# A nanobody against a Yersinia gp53-like domain

The starting design is a nanobody directed at a gp53-like domain-containing protein from Yersinia.

Target: MSLFSKRVFTTNDYIRIPDVPGGLIIQIGLIPSLLPYVIGAQAFTWALPIPFPNKLLNASLTTASTATPNSSFANLALNPANVGPVTHLTGFVQNLRTDQSVSVFYIAIGY

Starting nanobody: QVQLQESGGGLVQAGGSLRLSCAASEHLSRFAGLGWFRQAPGKEREFVAAINVYNDITYYADSVKGRFTISRDNAKRTQYLQMSSLKPEDTAVYYCAATNVFLAGRPDLGWDYWGQGTQVTVSS

The predicted pose of the binder on its target:
């Protein structure tokens, strides 16, 4: 039997892990349709589900595409340099094909 | 739910000025971008201005550059469009908007939340 309530997650969501006051925060999501069926490059700013009040520790980005496995695209990884509150992720994505739409999955960890 | 409410529209003579306001029901840091669009009768809605919430870099349609200024006040949860040197062709319903994702290369795309619009009429 579980001692904890079962949670349903949404596409853009977060959890808190108790360790310090306010907890460790893990945020996940999908940034949709950054380059829909167009060759090019796009800088983007994404509003996180909740702020990291103190620091972004790390983030990982994975591009997602509507094309089959032989499609081409590029990934961006954010390099968080800031100390202090973080409310947004910034990144850059590239699409090399006109027959796919490119989105970005992310995971961000901070406190 | 996110709600956006415009105010400040009205009738103004050519060459005049007008400031539009858009109050949000939530803190502005919840959004990645804030912006204004307009729609004249018989035309498609067009991009006017946007501001990136992260770095405050602003973007303008060519037709309004040098005449319009977008800004925001986080404490008031409000964005503004300061319109100067108004022309009859600026007559339109103006919509404020906000988005969870801001696209610097295409600030006209991807807007999630919209106000109901406010009429601006510029008489010659």

Residues are numbered sequentially along each chain, without an antibody numbering scheme. All structures and binding outcomes here are computed predictions, with no measurements behind them.

The nanobody lays its CDR3 along a target strand, pairing the backbones of N100, F102 and A104 with target A47, T45 and A43. Its V101 rests on target I31 and W46. In CDR1, A32 sits against target T45 and W46, while the backbone of F31 hydrogen-bonds to target H88. In CDR2, N52 hydrogen-bonds to target T45, V53 meets target H88, and Y54 covers target T45, H88 and T90. All mutations are in the nanobody, and each round is made from and compared with the best design so far.

Round 1. In the N100Y/F102L/G105L variant, the predicted interaction with the target is preserved. Y100 still lies against target W46, and all three CDR3 positions keep their backbone hydrogen bonds, which need no particular side chain. L105 adds packing on target Q42 without evident benefit. The starting design stays.

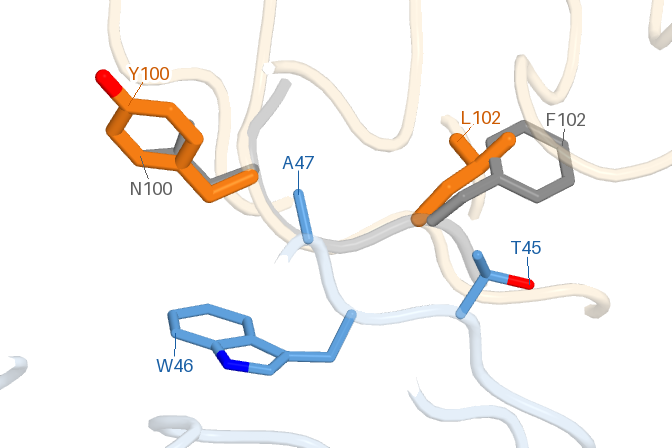
N100Y and F102L near target T45, W46 and A47, with old side chains gray, new ones orange and target residues blue. Here and below, any dashes link polar atoms that lie close in one sampled model; a bond that most other predictions lack is treated as absent in the text.

Round 2. Y54D/N100R is predicted to improve binding. D54 gives up the ring's packing on target T45 and T90, but keeps H88 and hydrogen-bonds to T90. R100 retains the asparagine's contacts and adds a hydrogen bond to the backbone of target A47. Either new bond could contribute, and both mutations are carried forward.

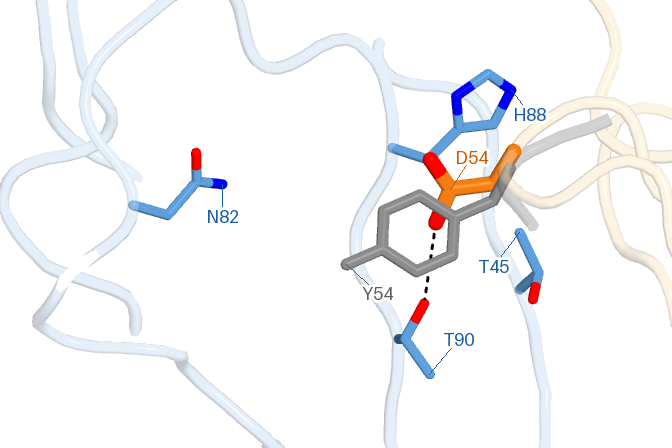
Y54D beside target T45, H88 and T90.

Round 3. The modelled grip of the R100N/V101A/R106Y variant loosens. N100 lacks the arginine's extra bond to target A47, and the short A101 keeps target W46 but no longer reaches I31. Y106 gains packing on target P36 and Q42, apparently too little to compensate. The variant is dropped.

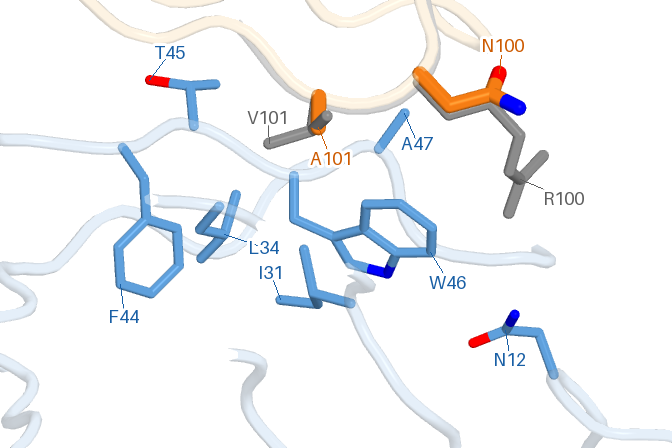
R100N and V101A near target I31, W46 and A47.

Round 4. With S29Y/F102I/W111Y, the complex seems more tightly bound in the prediction. Where serine only grazed the target, Y29 extends CDR1 onto target P51 and T87, and aromatic rings often pack well against proline. I102 keeps the backbone bond to target T45, neither residue at 111 makes lasting contact, and L103 gains target F44. The tyrosine at 29 is a plausible cause, though not isolated, and all three mutations are kept.

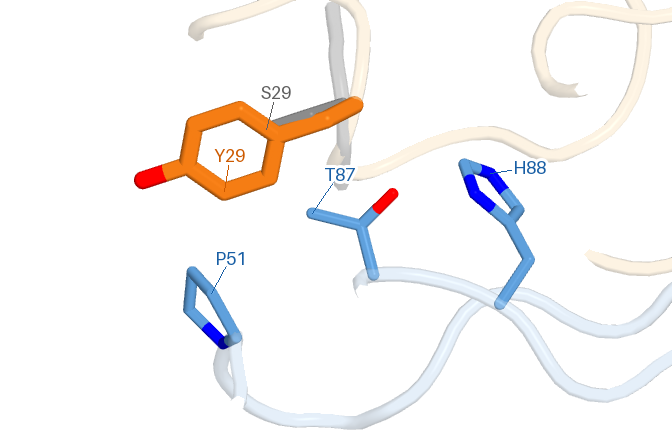
S29Y beside target P51, T87 and H88.

Round 5. I102D/L103F seems to hurt predicted binding severely, leaving no reliable docked structure. Previously, I102 paired with the backbone of target T45, and L103 lay against target L34, Q42 and F44. A charge within the paired segment may be costly to shield from water, or the larger ring may fit poorly. Neither mutation is retained.

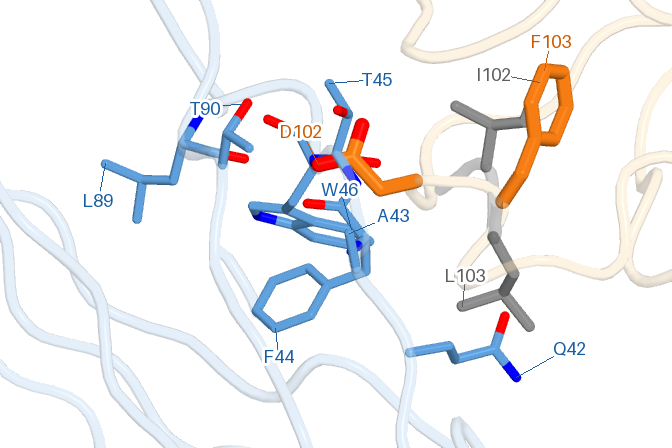
L103F and I102D, overlaid on the earlier design's pose, near target Q42, F44 and T45.

Round 6. The G105N/D112A variant is expected to bind about as well as the best design so far. N105 keeps the backbone bond to target Q42, packs against that residue and adds a hydrogen bond to the backbone of target A41. Meanwhile L103 loses target F44, which may offset the gain, and position 112 makes no lasting contact. The pair is set aside.

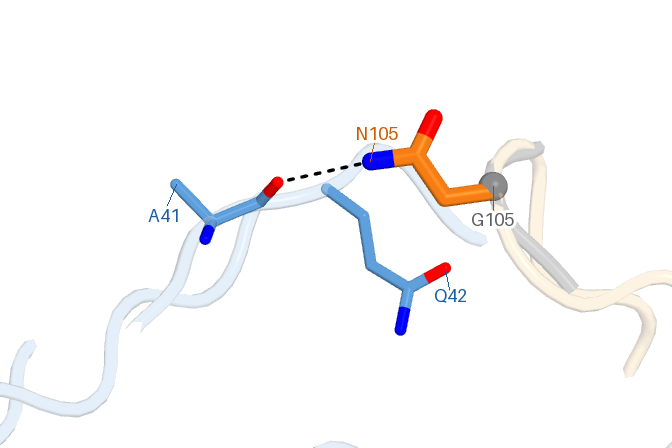
G105N beside target A41 and Q42.

Round 7. In the F31Y/R100L/L103F variant, the computed interaction holds level. Y31 keeps the backbone bond to target H88. L100 loses the extra bond to target A47 but still covers W46, and F103 retains target L34 and F44 while leaving Q42. Phenylalanine can thus be accommodated at 103, which casts suspicion on I102D in round 5. Nothing is carried forward.

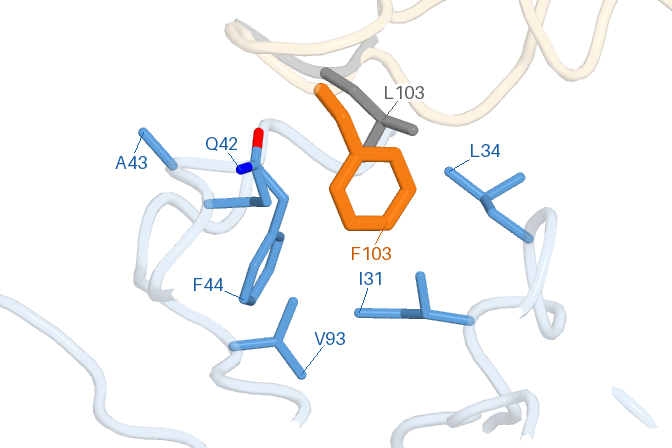
L103F among target L34, Q42 and F44.

Round 8. Y29L/A32G/D54F greatly weakens predicted binding. L29 leaves target P51 and T87 for H88, and G32, lacking a methyl group, loses its packing on target T45 and W46. F54 spreads over target T45, H88 and T90, while neighboring V53 loses H88. The loss of two CDR1 supports may explain much of the decline, and the variant is discarded.

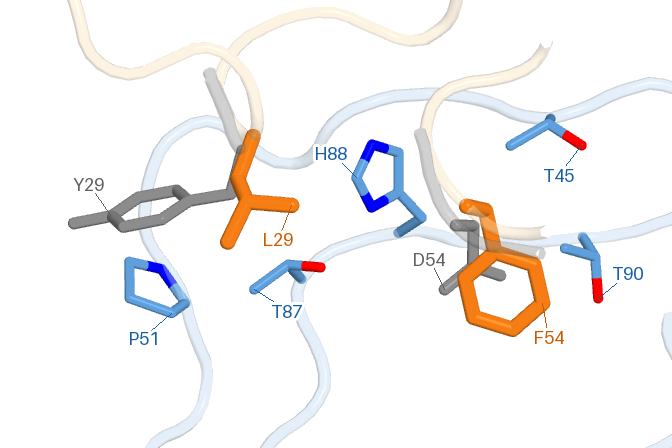
D54F and Y29L near target T45, P51, T87, H88 and T90.

Round 9. The modelled grip of L103N/G105D neither tightens nor loosens. Polar N103 gives up the leucine's packing on target L34, Q42 and F44, and D105 loses the backbone bond to Q42. However, V101 now reaches target P32, and R106 and L109 settle on target L35, so the loop may compensate by redistributing its contacts. The mutations are not kept.

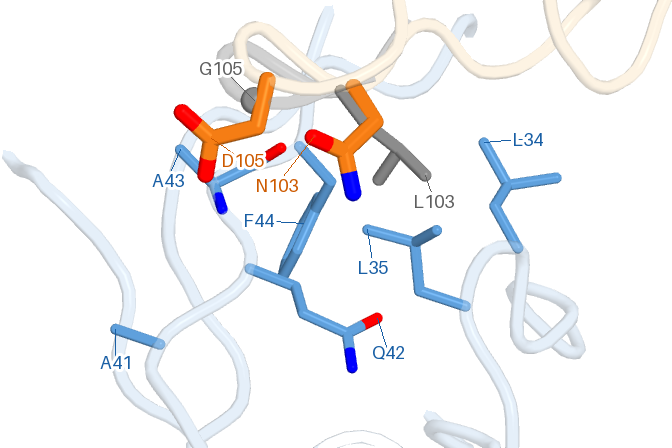
L103N and G105D near target L34, L35, Q42 and F44.

Round 10. With A32R/D54E, the complex seems far more loosely bound, and the model finds no dependable arrangement. A32 had fitted against target T45 and W46, and D54 against H88. Glutamate adds only one methylene, whereas arginine puts a long, charged chain in the space of a methyl group, making crowding at 32 the likelier explanation. Both are dropped.

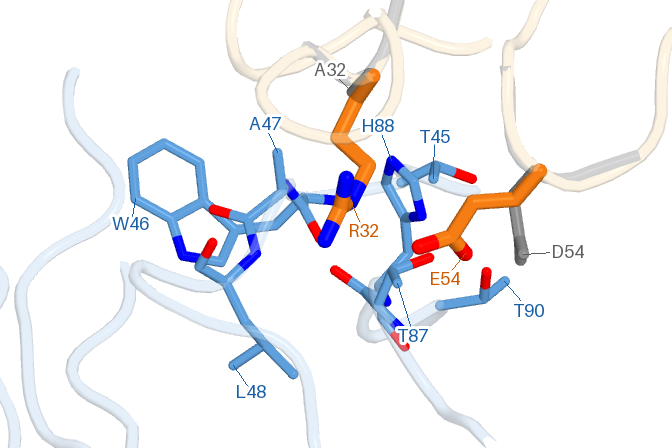
A32R and D54E, overlaid on the earlier design's pose, near target T45, W46 and H88.

Round 11. D54Y/V101T seems to hurt binding in the prediction. The restored tyrosine covers target T45, H88 and T90, but V53 loses H88, as it did beside F54. T101 keeps target W46 and loses I31 and F44. Threonine resembles valine in shape, so its hydroxyl may be what suits this hydrophobic patch poorly. The best design so far stands.

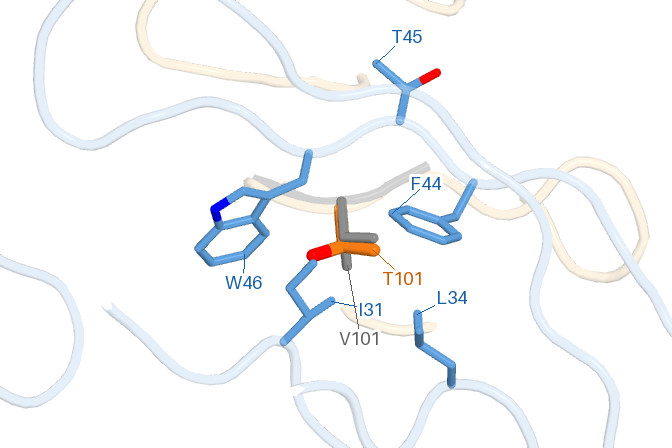
V101T beside target I31, F44 and W46.

Round 12. The A32E/D54S/R100S variant is predicted to bind far worse and has no trustworthy placement on the target. Glutamate brings bulk and charge to the alanine's site against target T45 and W46. The serines shorten side chains that had rested on target H88 and W46. These effects cannot be separated, and none of the mutations is kept.

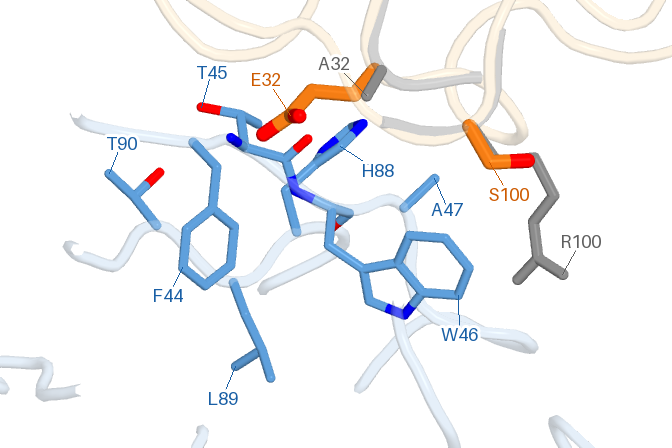
R100S and A32E, overlaid on the earlier design's pose, near target T45, W46 and A47.

Round 13. In the Y29F/N52S variant, the predicted interaction is greatly weakened, again without a reliable structure. Y29 had lain on target P51 and T87, and N52 both packed against and hydrogen-bonded to target T45. Phenylalanine keeps the ring, while serine may be too short to replace the amide, although the lost tyrosine hydroxyl could also matter. The variant is dropped.

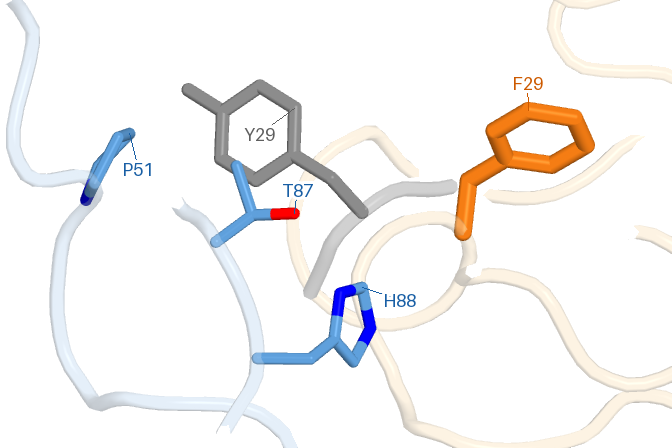
Y29F, overlaid on the earlier design's pose, beside target P51, T87 and H88.

Round 14. V101I/G105N improves computed binding. One carbon larger than valine, I101 keeps target F44 and W46 and exchanges I31 for P32 and L34. N105 loses the backbone bond to target Q42, and L103 also leaves Q42, joining R106 and L109 on target L35. G105N brought no gain alongside D112A in round 6, so fuller hydrophobic packing by isoleucine is the more likely cause. Both mutations are carried forward.

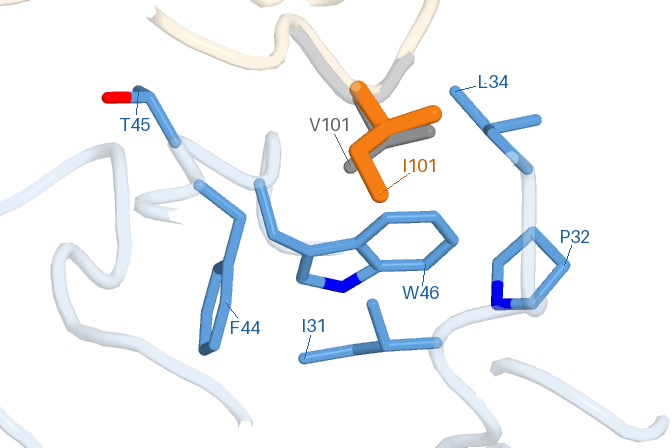
V101I among target I31, P32, L34, F44 and W46.

Round 15. The predicted grip of I102F/G110T loosens. F102 keeps the backbone bond to target T45, and T110 loses the glycine's faint touch on target L34. More tellingly, L103 shifts from target L34 and L35 to Q42, and R106 also leaves L35. Replacing the flexible glycine or the strand-favoring isoleucine may reshape the loop. The pair is set aside.

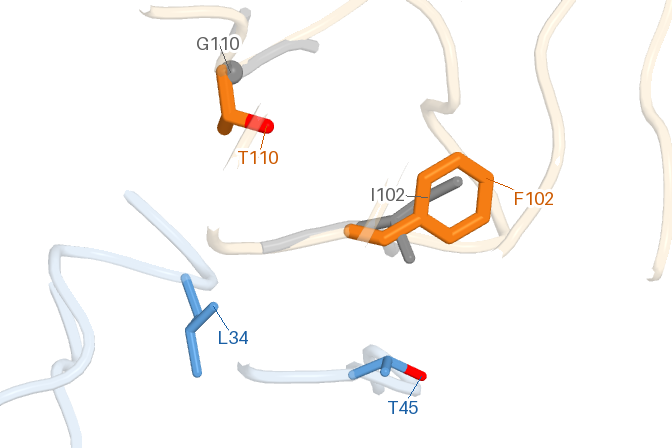
I102F and G110T near target L34 and T45.

Round 16. With A32L/R100E, the modelled complex seems much more loosely bound and cannot be placed with confidence. Leucine is uncharged but may still be too large for the alanine's site against target T45 and W46. Glutamate reverses the charge at 100 and cannot donate the arginine's extra hydrogen bond to target A47. Neither is kept.

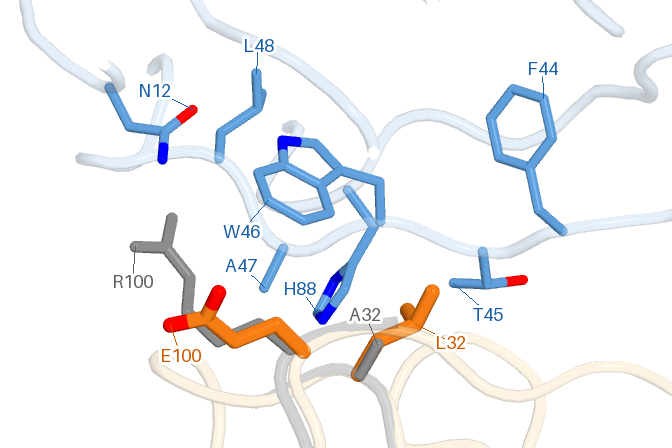
A32L and R100E, overlaid on the earlier design's pose, near target T45, W46 and A47.

Round 17. D54R/N55D seems not to matter for predicted binding. R54 trades the hydrogen bond to target T90 for packing across T45, H88 and T90, and position 55 makes no lasting contact in either form. The site therefore appears not to require a negative charge at 54. The best design so far is unchanged.

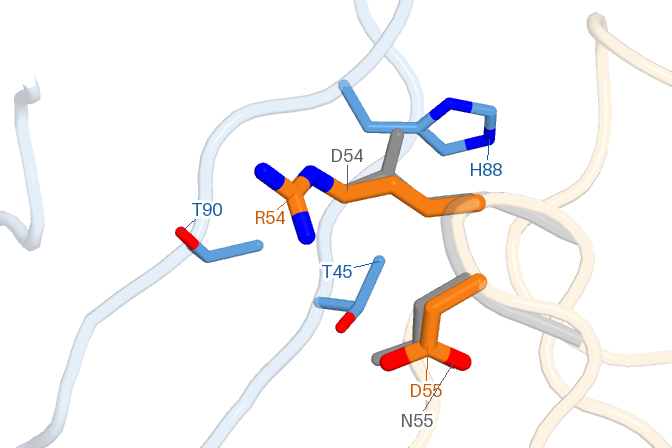
D54R and N55D near target T45, H88 and T90.

Round 18. The L103V/L109E/G110N variant is expected to bind less well. The shorter V103 leaves target L34, L35 and F44 for Q42. Charged E109 loses the leucine's hold on target L34 and L35, N110 makes no lasting contact, and R106 comes off L35. Uncovering these target leucines plausibly outweighs new contacts with target I31, Q42 and A43. The variant is discarded.

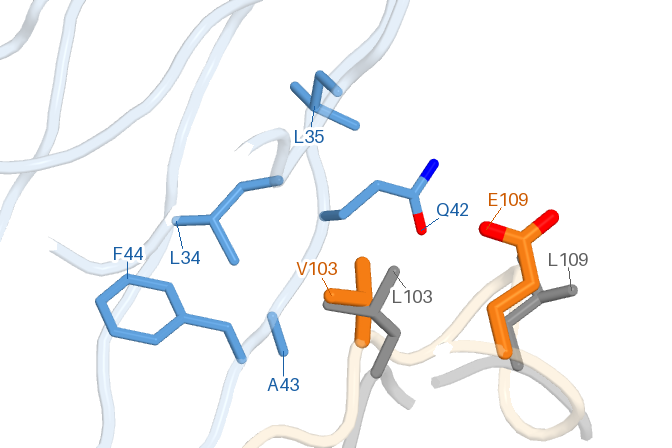
L103V and L109E near target L34, L35, Q42 and F44.

The best design overall comes from round 14 and carries S29Y/Y54D/N100R/V101I/F102I/G105N/W111Y. It is predicted to bind far better than the starting nanobody, with a confidently modelled interface.

Final nanobody: QVQLQESGGGLVQAGGSLRLSCAASEHLYRFAGLGWFRQAPGKEREFVAAINVDNDITYYADSVKGRFTISRDNAKRTQYLQMSSLKPEDTAVYYCAATRIILANRPDLGYDYWGQGTQVTVSS

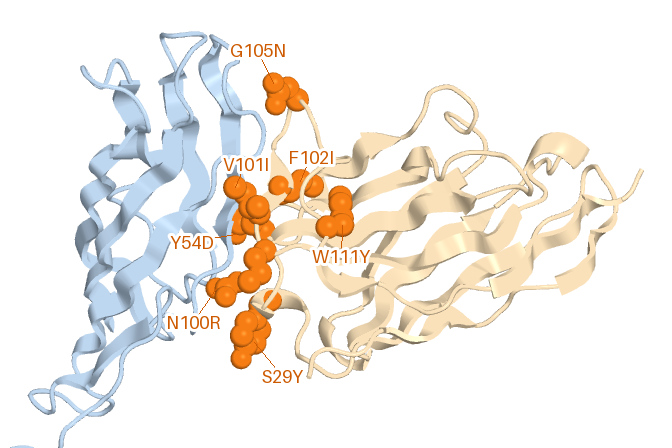
The final complex, with the target pale blue, the nanobody pale orange and side chains that differ from the start as orange spheres.

The predictions favor a binder that pairs the backbone at 100, 102 and 104 with target A47, T45 and A43, then covers the neighboring hydrophobic surface. Isoleucine at 101 spans target P32, L34, F44 and W46, and leucines at 103 and 109 cover target L34 and L35. Position 100 suits a side chain that can lie on target W46, with arginine offering an extra hydrogen bond, while 102 suits an uncharged residue such as isoleucine. Outside CDR3, the favored residues are tyrosine at 29 on target P51 and T87, alanine at 32 against target T45 and W46, and asparagine at 52 bonded to target T45. Position 54, beside target H88 and T90, accepts aspartate or arginine.

Because mutations were always combined, the cautions are inferences. The predictions argue most consistently against replacing A32, since every variant that does so fares far worse. They also disfavor a smaller or polar residue at 101, an acidic one at 100, 102 or 109, and changes that pull CDR3 off target L34 and L35. Extra contacts around target Q42 bring no clear predicted benefit.